Biochemist: The target is a TonB C-terminal domain-containing protein from Microvirga: MPEGIQGVVRPNSKAGRVLHINTLREVFQALQACWHPPGGSGYSGQEITLRLSFKRNGEVLGKPRITYYKPGTQGEQRESFTRSVREAFERCTPFPFTESFGAAIAGRIFSFRFVDAQPM

The starting antibody Fv is: VH: EVQLQQSGTVLARPGTSVKMSCKASGYTFTDSDIHWVKQRPGQGLEWIGSIDIEKGKTNYKQKFKGKAKLTAVTSASTAYMEVNSLTNEDSAVYYCTREPDFELLDYWGQGTLVTVSA VL: DIQMTQTTSSLSASLGDRVTIGCRASQDIGDHRNWYQQKPDGAVRLLIYYANNLQSGVPSRFSGSGSGTHFSLTISNLEQEDIGTYFCHQDLTDTETFGSGTKLEIK

Folding the sequences together gives this model.
Amino acid sequence: MPEGIQGVVRPNSKAGRVLHINTLREVFQALQACWHPPGGSGYSGQEITLRLSFKRNGEVLGKPRITYYKPGTQGEQRESFTRSVREAFERCTPFPFTESFGAAIAGRIFSFRFVDAQPM
Amino acid sequence: EVQLQQSGTVLARPGTSVKMSCKASGYTFTDSDIHWVKQRPGQGLEWIGSIDIEKGKTNYKQKFKGKAKLTAVTSASTAYMEVNSLTNEDSAVYYCTREPDFELLDYWGQGTLVTVSA
Amino acid sequence: DIQMTQTTSSLSASLGDRVTIGCRASQDIGDHRNWYQQKPDGAVRLLIYYANNLQSGVPSRFSGSGSGTHFSLTISNLEQEDIGTYFCHQDLTDTETFGSGTKLEIK
């Protein structure tokens, strides 16, 4: 079982911009808005679990690491999938943490499952 | 079938430069960084530096700044390292290896042997 | 820069043995600690990443343990194919570092 604060991130091109992040839910919403999986209109079936932490100012702390990978069904490139996740963090961090939220979660471990598959 | 194929053995004289290549196949070249590692005979592995292929950003261990230069030609899926002002201390096997995002140095080239002798 | 120290430069062990190779980091590197194997022919492969995750294709007899300052690689049930040199590695910082290596020989 992954340690830390856990959640699922799915692509959501309709998600609005979050001006202030004060809750765990808002972190996941921000990531869903930021993440654009590779390829066209379909789901690849790919998934990664990414372990990372944030600084109190919303920057990523250290180097995030993959702890699980599920391949797609059509021979999709793993590296392109992971690059799309890196681009999400580059595009949208530092996250706009409120002072109180940033203080509460600084250095805490997150496990994000980035899932490019139809919701069940 | 990720492969990193490195250029052949170099015999060089002191004071000259060598430019070696690392040709990637089996993945999208711009989706991973390329790292370079030095190994002198009978010695361990020494990290030289890395290049972000997509953005061209380089990072070097302090002792190799100005000594090694990392470049890439994306249309040829090839990374290069040039080592200047060669001395006997530069005689080594030089490896290229790739680092996909959020991963480690998972595939290594076969190494390029550089021998510097008067 | 972060120094990675492997105090044991070589080890001799018998087939079937349990071997532990240690590494010390000059500062706390957390889980950003990895292990590489170099075969006698020079080929290098990743064994353990992010503290204790086993790379695909690596036998489960390899494992990582320890802390961000003192950590180890364990090989249980040593096999002939395990001969080679083992390097610890840190990638916490942009300037990555390898240990000096521990050569494993089968007696």

Structural biologist: All structures and effects discussed here come from a prediction model, and real binding may differ.

Biochemist: Numbering sequentially along each chain, what does heavy-chain F102E do?

Structural biologist: It is predicted to impair binding severely. F102, in CDR-H3, rests against the target's L50, P64, R65, I66, T82, V85 and R86, and shares a backbone hydrogen bond with I66. The mutant cannot be placed reliably, probably because this largely nonpolar pocket suits a ring much better than a charge.

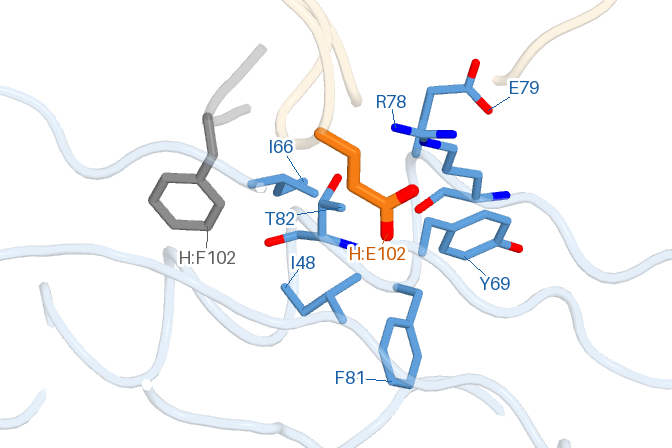
Heavy-chain F102E overlaid on the template's pose near target I66, R78 and T82, with old side chain gray, new orange and target residues blue. Throughout, dashed lines are the polar contacts of just the one model drawn; the discussion ignores those that don't recur across predictions.

Biochemist: What about heavy-chain F102D/E103H?

Structural biologist: The pair is predicted to be strongly deleterious. Besides removing the ring, it replaces E103, which touches the target's I66 and forms a salt bridge with R78. No dependable pose emerges, and the histidine's own effect cannot be separated out.

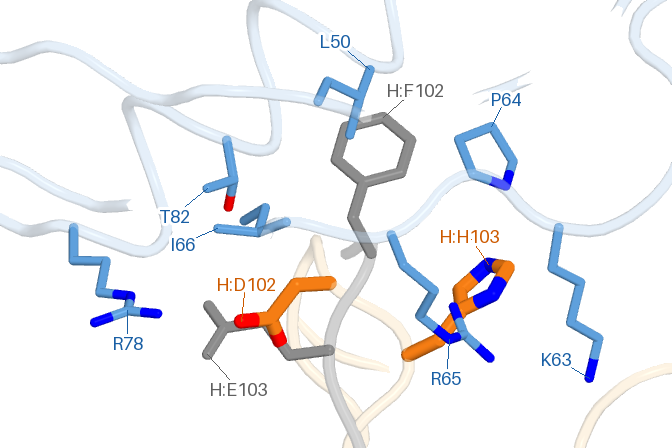
Heavy-chain F102D/E103H overlaid on the template's pose, with target L50, I66 and R78.

Biochemist: And light-chain D91Y, in CDR-L3?

Structural biologist: It is predicted to impair binding sharply. D91 forms a salt bridge with the target's R65 and a backbone hydrogen bond to K63. Tyrosine merely lies against K63. Light-chain Y50 gains a hydrogen bond to target R51, but that apparently cannot replace the charge pairing.

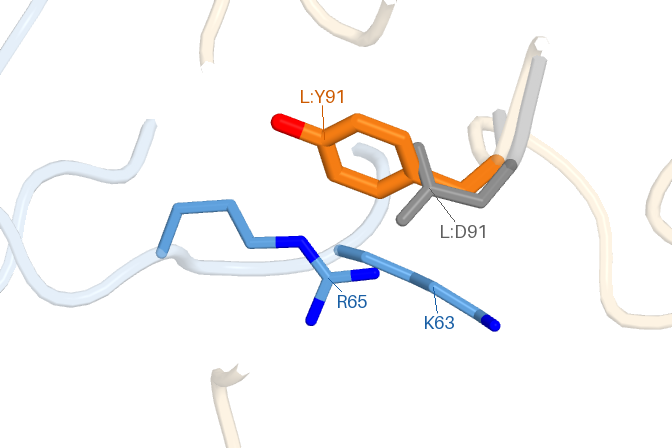
Light-chain D91Y beside target K63 and R65.

Biochemist: How does heavy-chain L104S fare?

Structural biologist: This CDR-H3 mutation is predicted to improve binding, and the mutant becomes the template. Leucine leans on the target's R65, whereas serine makes no lasting contact. Heavy-chain P100 loses touch with target E79, but heavy-chain E103 and light-chain D91 both gain backbone hydrogen bonds to R65. The smaller residue may let its neighbors settle around that arginine.

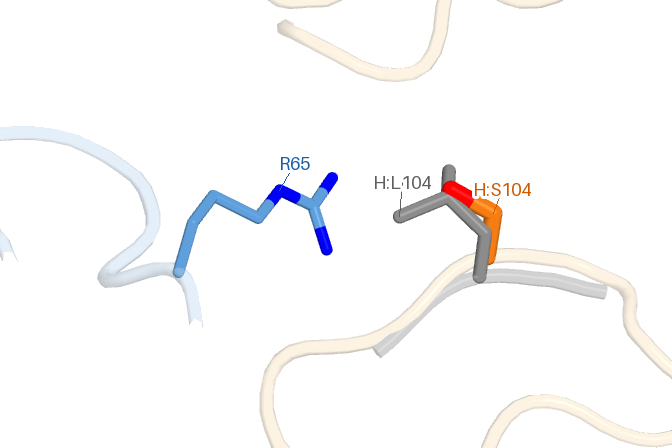
Heavy-chain L104S near target R65.

Biochemist: What happens with heavy-chain D101E?

Structural biologist: It is predicted to be deleterious. D101, in CDR-H3, forms salt bridges with both R83 and R86 on the target's helix. Glutamate keeps only R86, and heavy-chain T28 and T30 lose hydrogen bonds to target Q77 and R83. New salt bridges form elsewhere, yet the extra methylene seems to spoil the fit.

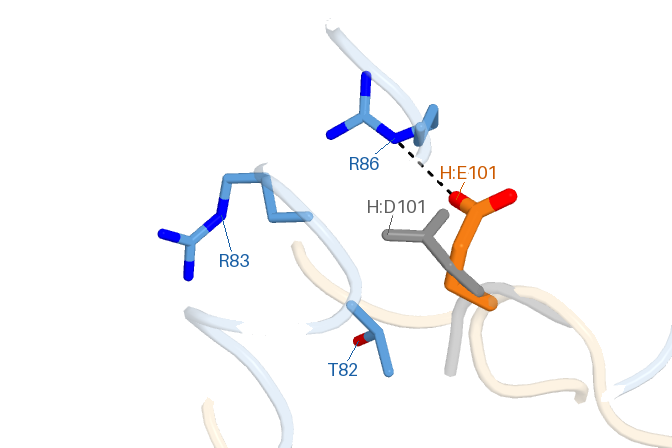
Heavy-chain D101E with target T82, R83 and R86.

Biochemist: And heavy-chain E103Y?

Structural biologist: That is predicted to be beneficial, so it joins L104S in the template. Glutamate's salt bridge to the target's R78 goes, along with its contacts to R65 and I66. Tyrosine instead lies against R78 and hydrogen-bonds to it. An aromatic ring can cover an arginine's flat face, which may be worth more here than an opposite charge.

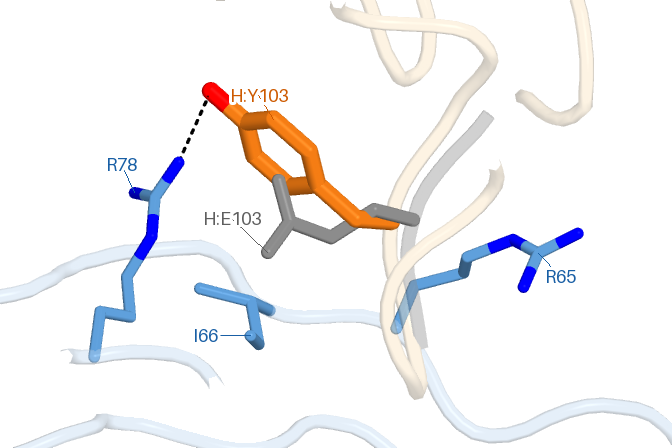
Heavy-chain E103Y with target R65, I66 and R78.

Biochemist: What does heavy-chain D101W do?

Structural biologist: It is predicted to impair binding greatly. Tryptophan still touches the target's R83 and R86, but gives up the salt bridges and the contact with T82. Heavy-chain T30 and D31 also lose backbone hydrogen bonds to R83. These arginines appear to need a compact acid.

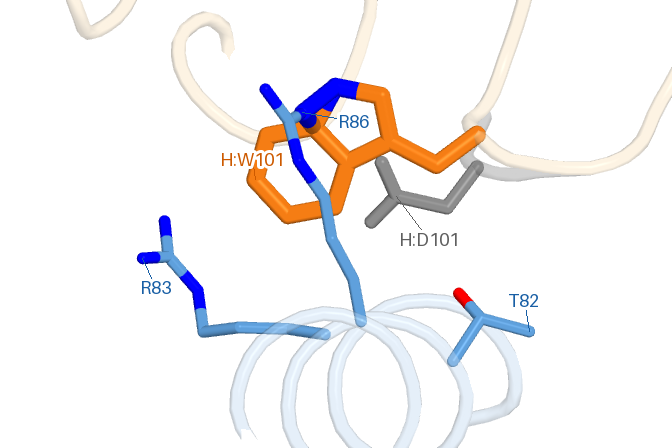
Heavy-chain D101W against target T82, R83 and R86.

Biochemist: How about heavy-chain F102D alone?

Structural biologist: It is predicted to be highly deleterious, and how the mutant would sit is uncertain. Aspartate presumably cannot fill the space between the target's L50, I66 and V85, and burying its charge would be costly, even with arginines nearby.

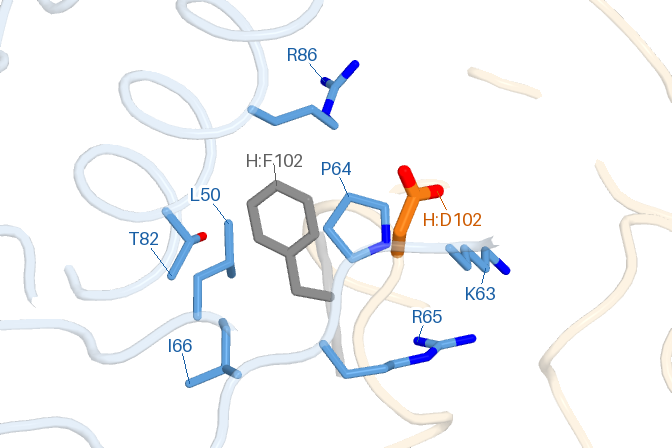
Heavy-chain F102D with target L50, P64, I66 and R86.

Biochemist: And heavy-chain D101W/light-chain G30L?

Structural biologist: Together they are predicted to impair binding. Tryptophan again forfeits the salt bridges to the target's R83 and R86. In CDR-L1, where glycine made no stable contact, leucine just grazes target S53, L61 and G107. The setback is smaller than with D101W alone, so G30L may compensate partly, perhaps through heavy-chain E99's new salt bridge to target K63.

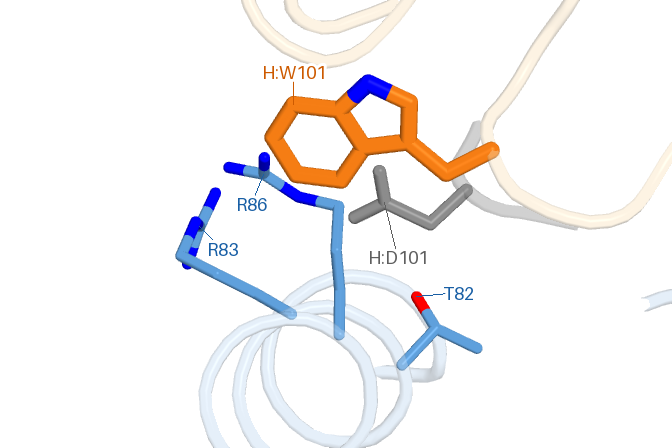
Heavy-chain D101W from this mutant, with target T82, R83 and R86.

Biochemist: What does heavy-chain D101E do now that the template has Y103?

Structural biologist: Here it is predicted to be strongly deleterious. Glutamate holds the target's R86 but lets go of T82 and R83. In CDR-H2, E54 takes over from D52 in pairing with R86, while heavy-chain D31 loses its backbone hydrogen bond to R83. Keeping the charge is evidently not enough.

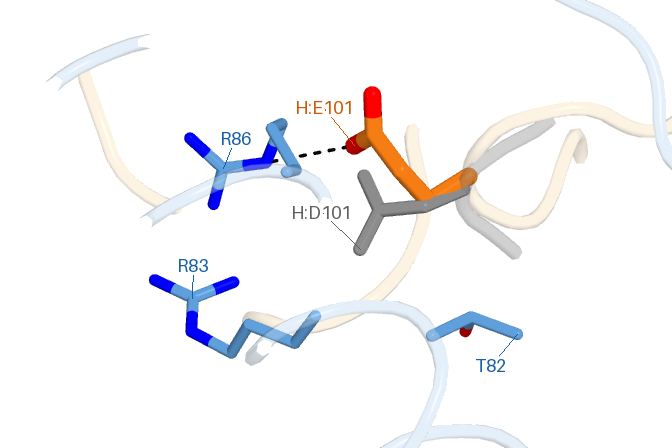
Heavy-chain D101E in the Y103 template, with target T82, R83 and R86.

Biochemist: What about heavy-chain Y27H/light-chain D91I?

Structural biologist: This mutant is predicted to impair binding severely. Y27, in CDR-H1, only brushes the target's Q77 and E79, whereas D91 engages K63 and R65. No trustworthy pose remains. Losing the acid beside R65 is the likelier cause, given D91Y, though Y27H may contribute.

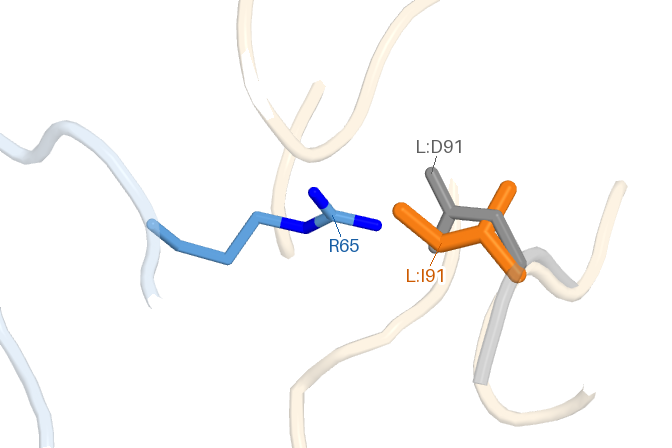
Light-chain D91I overlaid on the template's pose near target R65.

Biochemist: And light-chain D31L/L92F?

Structural biologist: The pair is predicted to improve binding, and both mutations enter the template. Position 31, in CDR-L1, only skims the target's R51 before and after, as does position 92, in CDR-L3, with K63. Heavy-chain E54 replaces D52 as a partner of target R86, and light-chain D91 loses its backbone hydrogen bond to R65. These contacts do not explain the gain, and neither mutation can be credited alone.

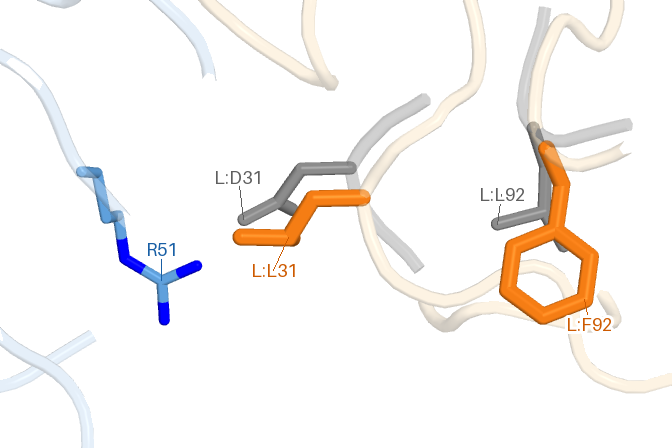
Light-chain D31L/L92F, with target R51.

Biochemist: How does heavy-chain D101E behave on this template?

Structural biologist: It is predicted to impair binding markedly. Glutamate again retains only the target's R86, the antibody shifts position, and heavy-chain T28 and T30 lose their hydrogen bonds to target Q77 and R83. Added contacts with K63 and R65 do not seem to offset the looser hold on the helix.

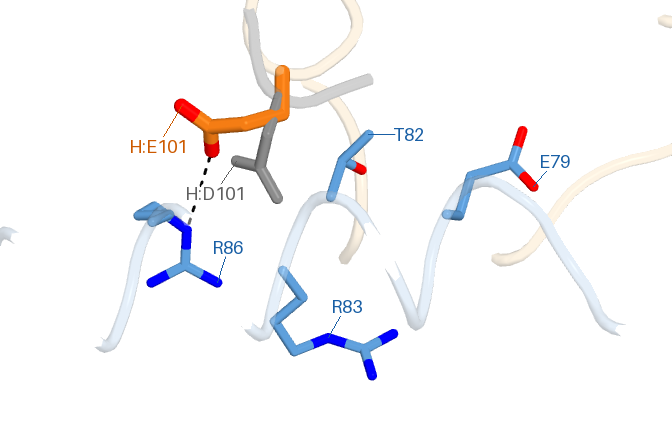
Heavy-chain D101E with target E79, T82, R83 and R86.

Biochemist: What about heavy-chain F102Y/light-chain Y49W?

Structural biologist: The combination is predicted to be very deleterious. Tyrosine keeps most of phenylalanine's contacts but loses the target's V85. At framework position 49, tryptophan presses on target I66, which the original tyrosine hardly reached. The heavy-chain T28 and T30 hydrogen bonds disappear too. A hydroxyl may suit the pocket poorly, but either mutation could be responsible.

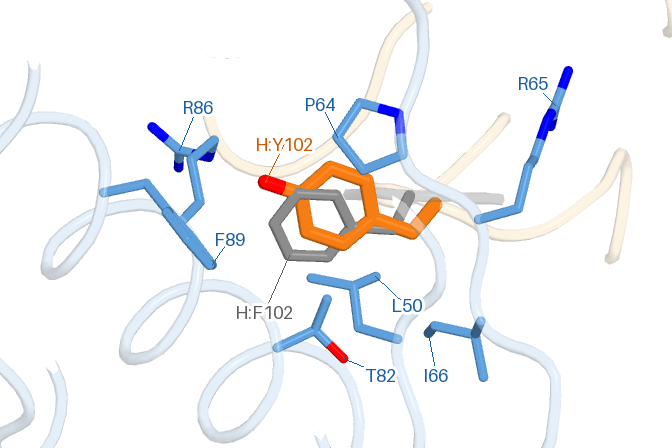
Heavy-chain F102Y from this mutant, with target L50, I66, R86 and F89.

Biochemist: And heavy-chain F102W?

Structural biologist: It is predicted to impair binding substantially. Tryptophan stays in the pocket and keeps the backbone bond to the target's I66, but loses contact with R65, which gains hydrogen bonds from other antibody residues. Heavy-chain D101 slips off target T82, and light-chain Y50 loses its hydrogen bond to R51. The larger ring may displace its surroundings.

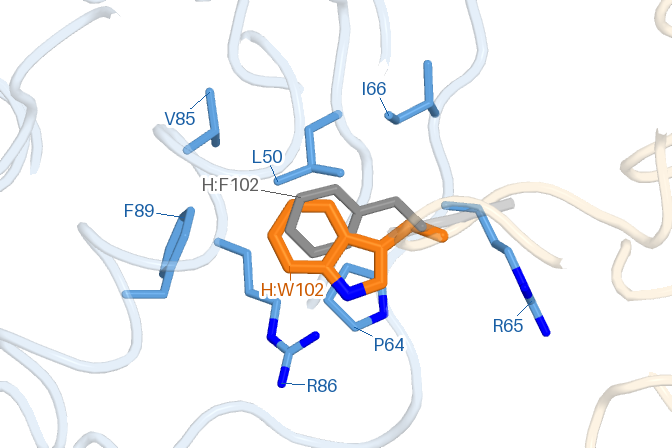
Heavy-chain F102W with target L50, R65, I66 and V85.

Biochemist: What does heavy-chain D101E/light-chain H32D do?

Structural biologist: It is predicted to be strongly deleterious. This time glutamate keeps the salt bridges to the target's R83 and R86, while position 32, in CDR-L1, trades contact with K63 for a salt bridge to R65. The contacts offer no clear explanation, although every mutant containing D101E falls behind its template.

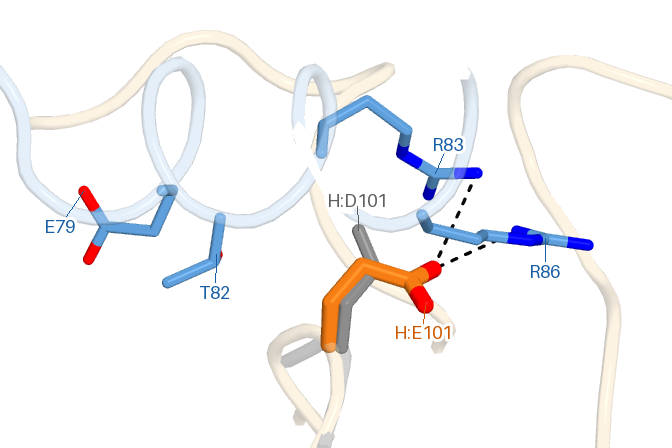
Heavy-chain D101E from this mutant, with target E79, T82, R83 and R86.

Biochemist: Which design comes out best overall?

Structural biologist: The template with heavy-chain E103Y/L104S and light-chain D31L/L92F. It is predicted to improve binding greatly over the start, with a confidently modelled interface: VH: EVQLQQSGTVLARPGTSVKMSCKASGYTFTDSDIHWVKQRPGQGLEWIGSIDIEKGKTNYKQKFKGKAKLTAVTSASTAYMEVNSLTNEDSAVYYCTREPDFYSLDYWGQGTLVTVSA VL: DIQMTQTTSSLSASLGDRVTIGCRASQDIGLHRNWYQQKPDGAVRLLIYYANNLQSGVPSRFSGSGSGTHFSLTISNLEQEDIGTYFCHQDFTDTETFGSGTKLEIK

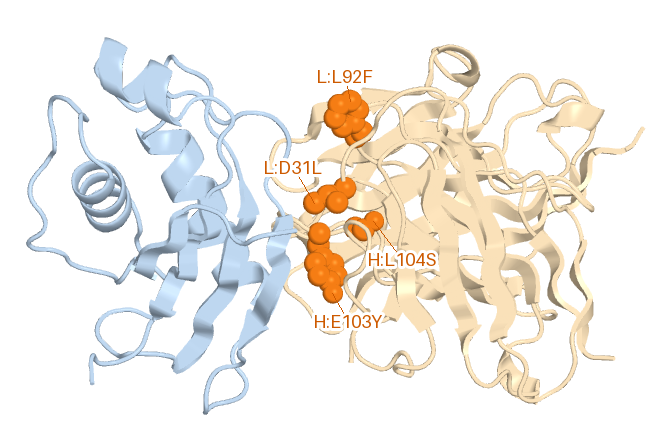
The final complex, with the target pale blue, the antibody pale orange and the mutated side chains as orange spheres.

Biochemist: So what does this target want from a binder?

Structural biologist: The predictions favor phenylalanine at heavy-chain 102, in the pocket lined by the target's L50, P64, I66 and V85. They also favor aspartate at heavy-chain 101 for target R83 and R86, and at light-chain 91 for R65. Tyrosine suits heavy-chain 103, against target R78, and a small serine suits 104. Light-chain L31 and F92 are favored as a pair, for unclear reasons.

The predictions argue against acids or a larger ring at heavy-chain 102, longer or bulkier residues at 101, and losing the acid at light-chain 91. Although this target surface is rich in arginine, a side chain's size and shape appear to matter as much as its charge.